# Side-chain swaps in a nanobody modelled against thioredoxin

The starting design was a nanobody of 113 residues, modelled with its three binding loops (CDR1 to CDR3) against the strands and helices of an Acholeplasmataceae thioredoxin. All structures and outcomes here are computer predictions, and real binding may differ.

Target sequence: MSNEKQIEDIISKNKNLILIFVKGTNCGVCHAVENRINSTFQNLYPTLDIHYLEIDNSPMFRGQHLIFTIPTLLLFYENVEIHRESRIIDFHRLNKMIKRLI

Starting nanobody: EVQLVESGGGVVQPGGSLRLSCVASRITVSDYAMAWYRQTPGNQRDWLATINSGGITKYADSVKGRFTVSRDNAKNTVYLQMNSLRPEDTALYYCRDITGSYWGQGTLVTVSS

This is the structural model for those sequences.
Amino acid sequence: MSNEKQIEDIISKNKNLILIFVKGTNCGVCHAVENRINSTFQNLYPTLDIHYLEIDNSPMFRGQHLIFTIPTLLLFYENVEIHRESRIIDFHRLNKMIKRLI
Amino acid sequence: EVQLVESGGGVVQPGGSLRLSCVASRITVSDYAMAWYRQTPGNQRDWLATINSGGITKYADSVKGRFTVSRDNAKNTVYLQMNSLRPEDTALYYCRDITGSYWGQGTLVTVSS
Repeated sequence: MSNEKQIEDIISKNKNLILIFVKGTNCGVCHAVENRINSTFQNLYPTLDIHYLEIDNSPMFRGQHLIFTIPTLLLFYENVEIHRESRIIDFHRLNKMIKRLI
Repeated sequence: EVQLVESGGGVVQPGGSLRLSCVASRITVSDYAMAWYRQTPGNQRDWLATINSGGITKYADSVKGRFTVSRDNAKNTVYLQMNSLRPEDTALYYCRDITGSYWGQGTLVTVSS
């Protein structure tokens, strides 16, 4: 089972808050954002369910969720998308929303 | 505390239309995801539609193509436009701030001939 299919399964079954980060190879901004997610949100919110997708290996996820650019960060809660940000990620807004749910 | 007040429910014949409103206070509807649910007696509340913080909408299969969720940020209000109504759409309709646990009183929609 491909990684993107596993993540779709998680979204459909896990009603808790899920963070999906869509990234690509040779994307410096993606690396910086990923590092900040790992160093900040994983420590602040150890129960936050965080998953990563490579855009080039995720054509069905990209089409189903209309991912047009990278990086793209999605939040799902109770099986629906509640928030997304692309290219420039606002960590203040993300933190405010995540804190409200966890 | 967050307050949500639904309105616009009523009695309508099959094939008719209604527009529900949800006026929010002490929360800015554009900061979070807002959703509509409905409930029939003896059943759990069913999710119908979501408008996320960025304005992206999603619908349950049972209402896709007939219902449209939207918002007016200046009025801090979320709408549910319901078209082509059927008797099985008869229910108590709730607006919800998904990120909070607050539900309004609901507004009753009755679809009958």

Residues are numbered sequentially along each chain, without an antibody scheme. The nanobody's Ala33, Asn52 and Ser53 gathered around the target's strand residue Ile82, while its framework Trp47 rested on Val80 and its Ile56 on Arg84. CDR3 formed salt bridges with the target's Glu78 and Arg100. Each design was made from, and compared with, the best so far, called the baseline.

## 1. Asp97→Asn

The nanobody's Asp97 formed a salt bridge with the target's Arg100. With Asn there, the modelled interaction became much weaker, and no reliable pose emerged. Asn is similar in size but neutral, so the charge was probably what mattered.

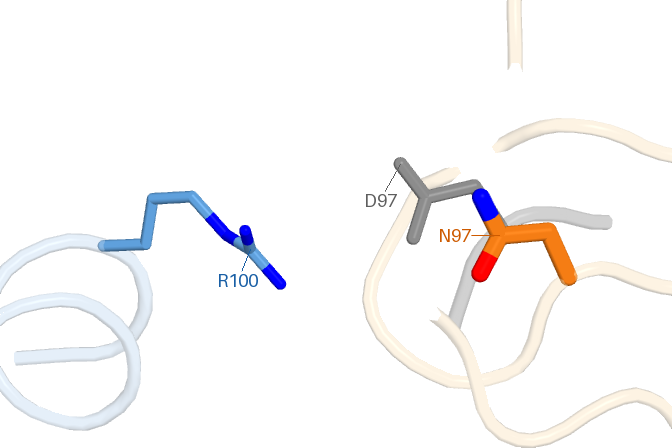
Asp97→Asn beside Arg100, with the old side chain gray, the new one orange and target residues blue. Throughout, dashed lines are the polar contacts of just the one model drawn; the description keeps to bonds found in a majority of the models.

## 2. Ser53→Glu and Ile98→Leu

The nanobody's Ser53 hydrogen-bonded to the target's His83 and the backbone of Ile82, and its Ile98 lay against Tyr77. Together the swaps greatly weakened the modelled interaction, leaving the pose uncertain. Glu may have crowded the strand, or Leu fitted poorly.

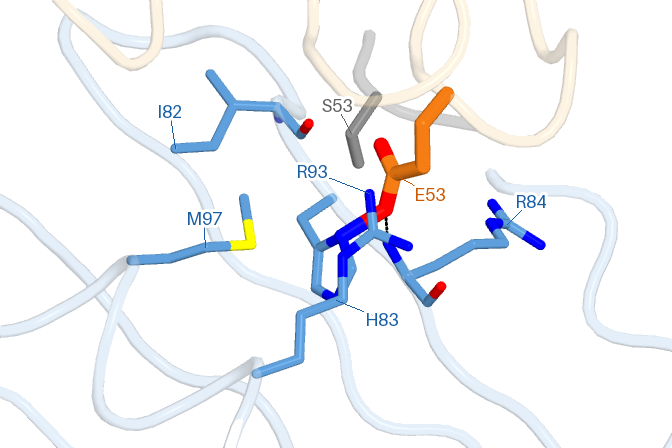
Ser53→Glu with the target's Ile82, His83, Arg84 and Arg93.

## 3. Asp97→Ser and Ile98→Leu

These swaps replaced the nanobody's partners for the target's Arg100 and Tyr77. The modelled interaction was far weaker, with no dependable placement. Losing the charge could suffice, as in design 1, so the part played by Leu remained unknown.

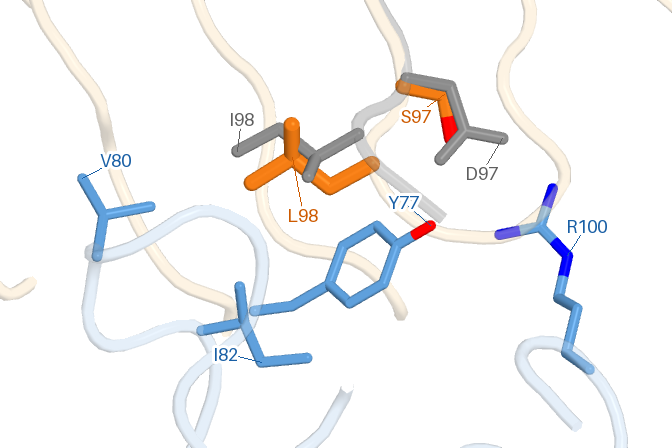
Asp97→Ser and Ile98→Leu, overlaid on the baseline pose, with the target's Tyr77, Ile82 and Arg100.

## 4. Ile27→Gly

Ile27, in CDR1, only grazed the target's Arg100. Removing its side chain left the modelled interaction essentially unchanged, and the swap was not kept. Gly made no lasting contact, suggesting that this position contributed little.

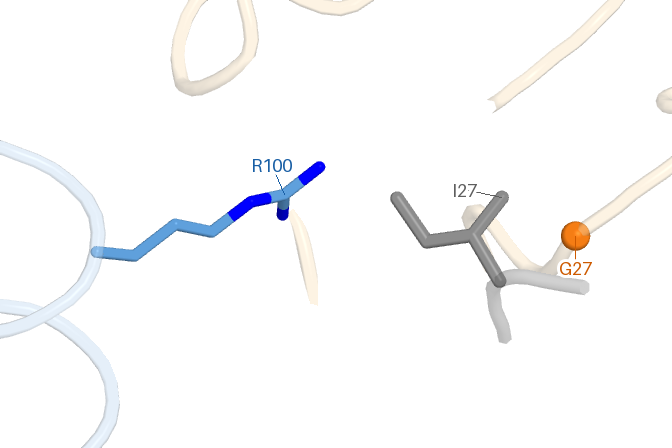
Ile27→Gly with the target's Arg100.

## 5. Gly54→Glu

Gly54, in CDR2, had no steady partner on the target. The modelled interaction grew stronger with Glu, and this design became the baseline. Glu54 lay against the target's Arg84 and formed a salt bridge with Arg93. A negative side chain plausibly suited this positive patch, which Gly could not reach.

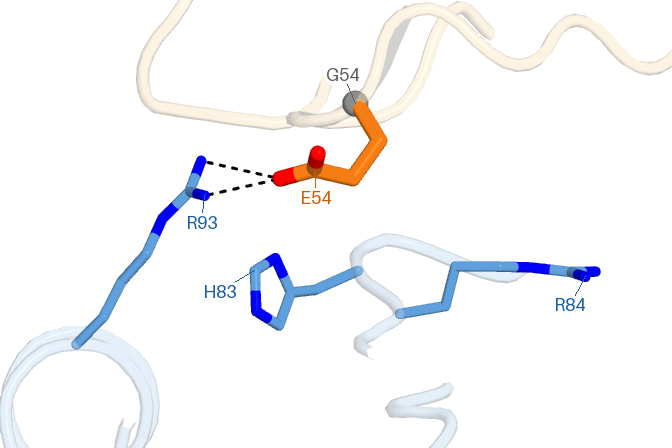
Gly54→Glu with the target's His83, Arg84 and Arg93.

## 6. Tyr32→Ser, Asn52→Thr and Gly100→Tyr

The nanobody's Tyr32 covered the target's Met97 and Arg100, its Asn52 hydrogen-bonded to Glu81 and touched Ile82, and its Gly100 brushed Arg100. The combination made the modelled interaction much weaker. With all three loops altered and no trustworthy pose, the cause could not be identified.

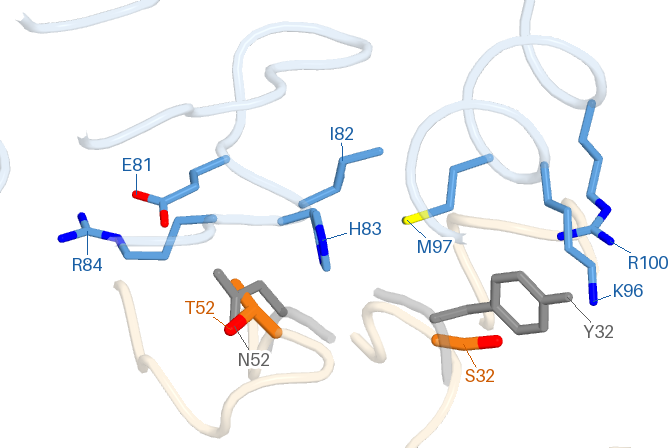
Asn52→Thr and Tyr32→Ser with the target's Glu81, Ile82, Met97 and Arg100.

## 7. Ile98→Asp, Thr99→Val and Tyr102→Phe

In CDR3, Ile98 touched the target's Tyr77, Thr99 sat against Ile82 and Leu101 while hydrogen-bonding to Arg100, and Tyr102 skimmed Arg100. The modelled interaction weakened sharply, and the pose became unreliable. Placing charged Asp on a hydrophobic surface was a plausible cause, though untested alone.

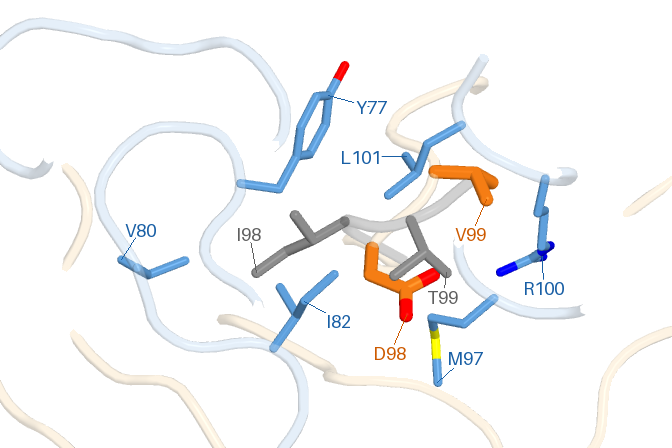
Ile98→Asp and Thr99→Val, overlaid on the baseline pose, with the target's Tyr77, Ile82, Arg100 and Leu101.

## 8. Thr50→Gln

Thr50, in CDR2, lightly touched the target's Val80 and Glu81. Gln gave a far weaker modelled interaction and no settled pose. So little contact was at stake that the longer side chain may simply have lacked room.

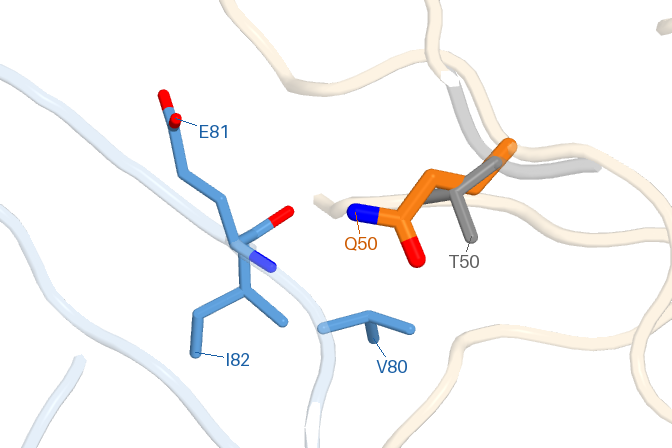
Thr50→Gln, overlaid on the baseline pose, with the target's Val80, Glu81 and Ile82.

## 9. Asp31→Trp and Ser53→Asn

The nanobody's Asp31 scarcely reached the target's Arg93 and Met97, while its Ser53 hydrogen-bonded to Ile82 and His83. The modelled interaction got weaker. The backbone of Trp31 bonded to the target's Arg93, and Asn53 to His83 and the backbone of Arg84. The nanobody's Thr99 gained contact with Met97, but its Asn52 left Ile82 and its Glu54 lost the bridge to Arg93. Those losses may have outweighed the gains.

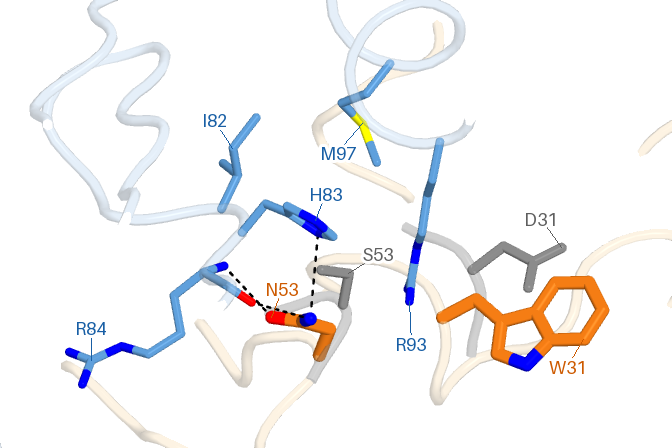
Ser53→Asn and Asp31→Trp with the target's Ile82, His83, Arg84 and Arg93.

## 10. Thr99→Ile

The nanobody's Thr99 lay against the target's Ile82 and Leu101 and hydrogen-bonded to Arg100. Ile strengthened the modelled interaction and entered the baseline. It packed against all three target residues without that hydrogen bond. The extra nonpolar bulk probably suited this largely hydrophobic spot between strand and helix.

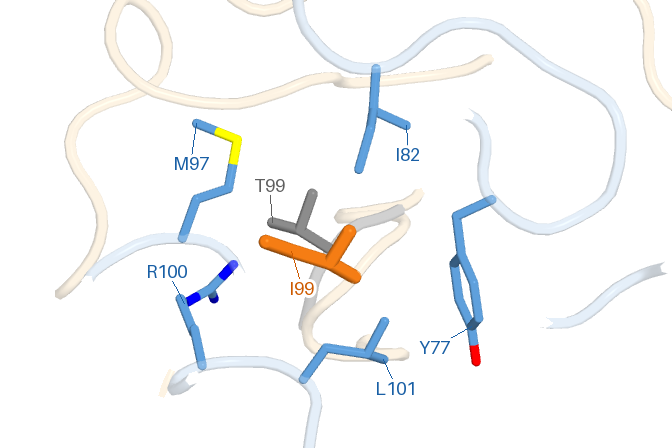
Thr99→Ile with the target's Ile82, Met97, Arg100 and Leu101.

## 11. Lys58→Arg

Lys58, in CDR2, made no consistent contact with the target. The modelled interaction became far weaker with Arg. Yet Arg58 hydrogen-bonded to the target's His65 and the backbone of Gln64, and formed a salt bridge with Glu81. It also approached the like-charged Arg84, but the contacts did not clearly explain so large a loss.

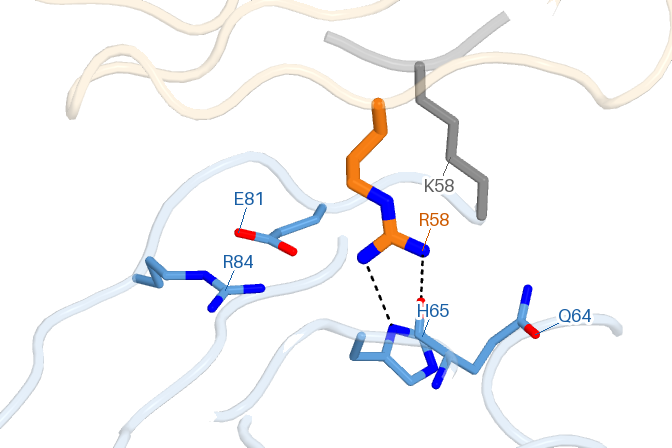
Lys58→Arg with the target's Gln64, His65, Glu81 and Arg84.

## 12. Asp31→Ser, Asn52→Leu and Gly100→Leu

The nanobody's Asp31 lay at the margin of the target's Arg93 and Met97, its Asn52 bonded to Glu81 and touched Ile82, and its Gly100 grazed Arg100. A stronger modelled interaction resulted, and all three swaps were carried forward.

The backbone of Ser31 bonded to the target's Arg93, Leu52 packed against Glu81 and Ile82, and Leu100 lay along Arg100 while bonding to it through the backbone. The nanobody's Tyr32 left Arg100, and its Ser53 lost its bonds to Ile82. Added nonpolar packing may have compensated, although no swap could be credited alone.

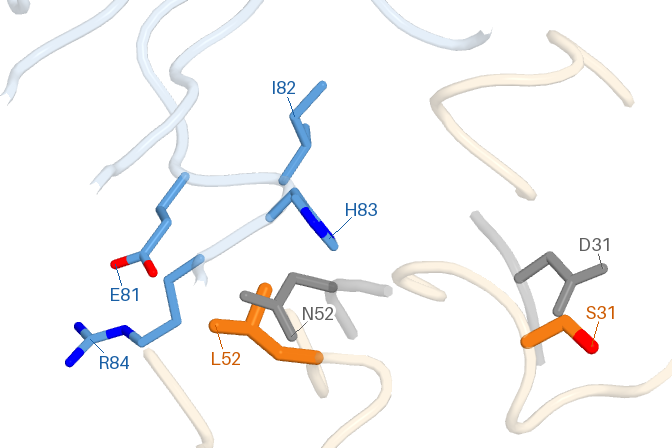
Asn52→Leu and Asp31→Ser with the target's Glu81, Ile82, His83 and Arg84.

## 13. Leu52→Ile and Ser53→Gln

The nanobody's Leu52 rested on the target's Glu81 and Ile82, while its Ser53 now only brushed His83 and Arg93. The modelled interaction held level, so the baseline stayed. Ile52 kept the packing, and Gln53 hydrogen-bonded to Arg93. The nanobody's Tyr32 lost Met97, and its Lys58 lost both a salt bridge it had acquired with Glu81 and its closeness to Arg84. These changes may have cancelled out.

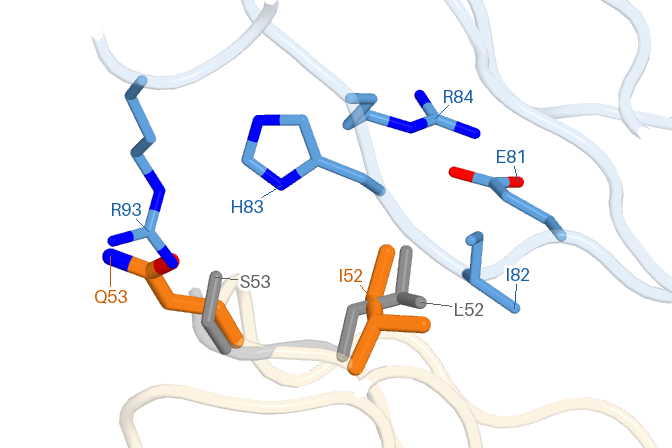
Leu52→Ile and Ser53→Gln with the target's Glu81, Ile82, His83 and Arg93.

## 14. Arg96→Asn, Ile99→Phe and Leu100→Asp

In CDR3, Arg96 paired with the target's Glu78, Ile99 touched Ile82 and Met97, and Leu100 engaged Arg100. The modelled interaction weakened greatly, and no credible pose remained. The lost salt bridge, the bulk of Phe or the removal of Leu could each have contributed.

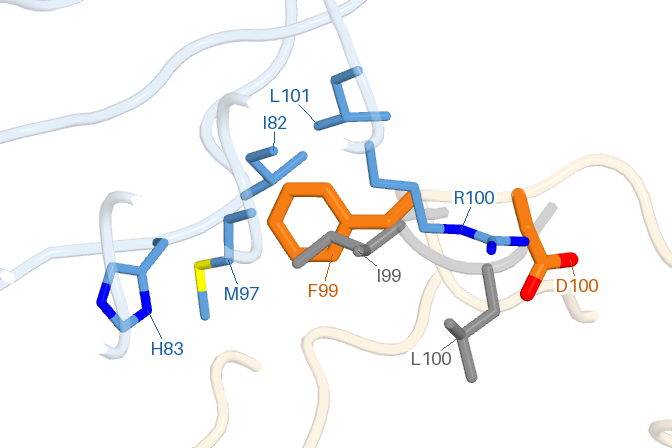
Ile99→Phe and Leu100→Asp, overlaid on the baseline pose, with the target's Ile82, Met97 and Arg100.

## 15. Tyr32→Asn and Ser101→Asn

The nanobody's Tyr32 leaned on the target's Met97, and its Ser101 had no steady partner. The modelled interaction got stronger, and both swaps joined the baseline. Asn32 only just reached Met97 and Asn101 made no stable contact, so the contacts left the gain unexplained.

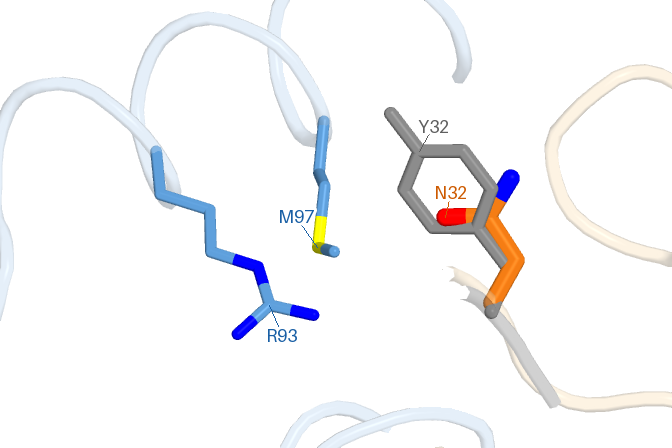
Tyr32→Asn with the target's Arg93 and Met97.

## 16. Ser31→Thr

The nanobody's Ser31 hydrogen-bonded through its backbone to the target's Arg93. Thr made no appreciable difference to the modelled interaction and was not adopted. The bond persisted, presumably because it did not involve the side chain.

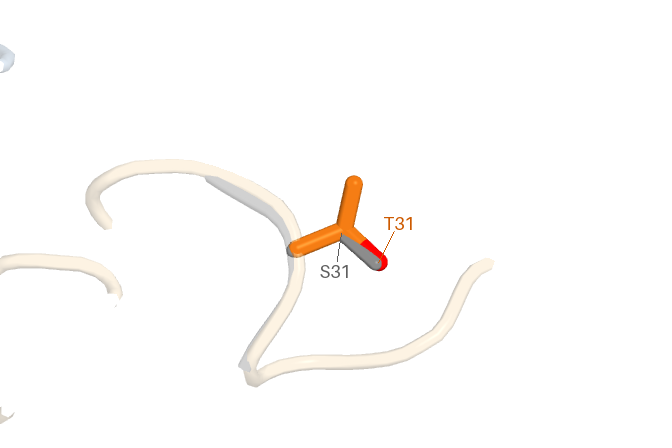
Ser31→Thr, with no target residue near enough to be drawn.

## 17. Leu100→Tyr

The nanobody's Leu100 packed against the target's Arg100 and bonded to it through the backbone. The modelled interaction was about as strong with Tyr, so Leu stayed. Both contacts survived, suggesting that either side chain could lie along the arginine. Tyr was therefore less likely to explain design 6 by itself, although the surroundings differed.

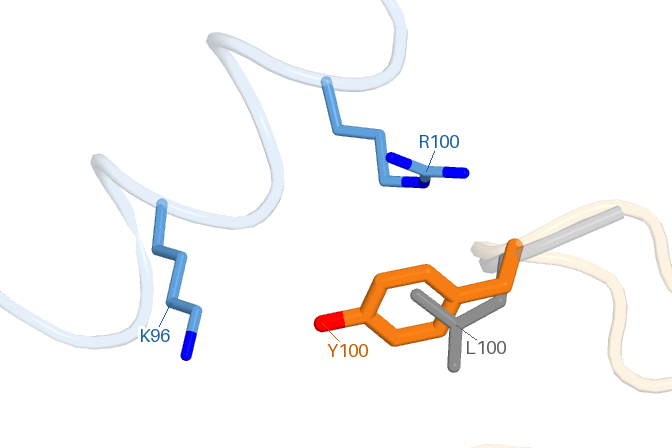
Leu100→Tyr with the target's Lys96 and Arg100.

## 18. Ser31→Leu

The nanobody's Ser31 still met the target's Arg93 through its backbone. With Leu, the modelled interaction stayed much the same, and Ser was retained. The bond again survived, consistent with a position that tolerated varied side chains.

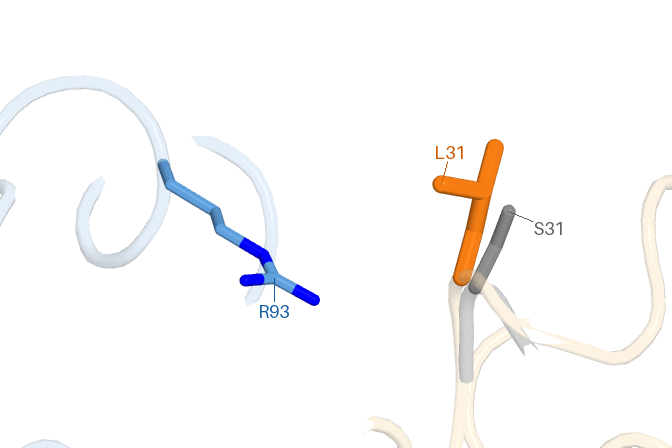
Ser31→Leu with the target's Arg93.

## What the predictions favor on this target

Design 15 was the best overall, with a confidently predicted interface and a far stronger modelled interaction than the start. It carried Asp31→Ser, Tyr32→Asn, Asn52→Leu, Gly54→Glu, Thr99→Ile, Gly100→Leu and Ser101→Asn.

Final nanobody: EVQLVESGGGVVQPGGSLRLSCVASRITVSSNAMAWYRQTPGNQRDWLATILSEGITKYADSVKGRFTVSRDNAKNTVYLQMNSLRPEDTALYYCRDIILNYWGQGTLVTVSS

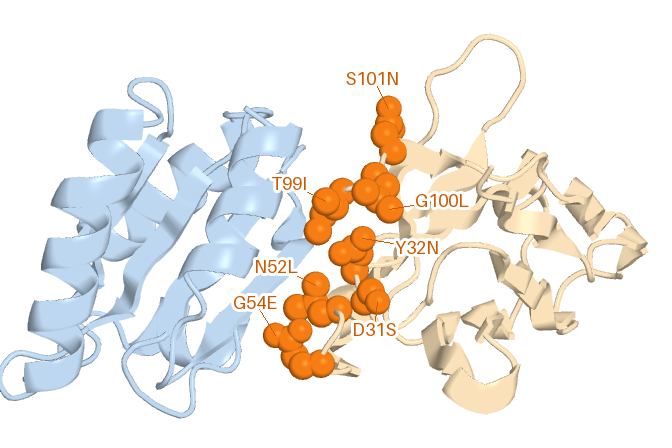
The final complex, with the target pale blue, the nanobody pale orange and the changed side chains as orange spheres.

The predictions favored nonpolar cover for the target's Ile82, supplied by the nanobody's Ala33, Leu52, Ile98 and Ile99, with Trp47 on the nearby Val80. Of these, only Ile99 was shown to help alone. The target's Arg93 and Arg100 took hydrogen bonds from the nanobody's backbone, with Ser, Thr or Leu serving at nanobody position 31, and Leu or Tyr at 100.

Around this centre, the predictions favored complementary charge: the nanobody's Glu54 beside Arg84, its Arg96 against Glu78, and its Asp97, which began paired with Arg100. Neither that pairing nor the Glu54 bridge to Arg93 persisted in the final model, so their exact roles remained uncertain.

The clearest changes to avoid in the nanobody were neutralizing Asp97, lengthening Thr50 to Gln and replacing Lys58 with Arg. Replacing Ile98 also warranted caution, since every design that did so had a much weaker modelled interaction, though always alongside other swaps.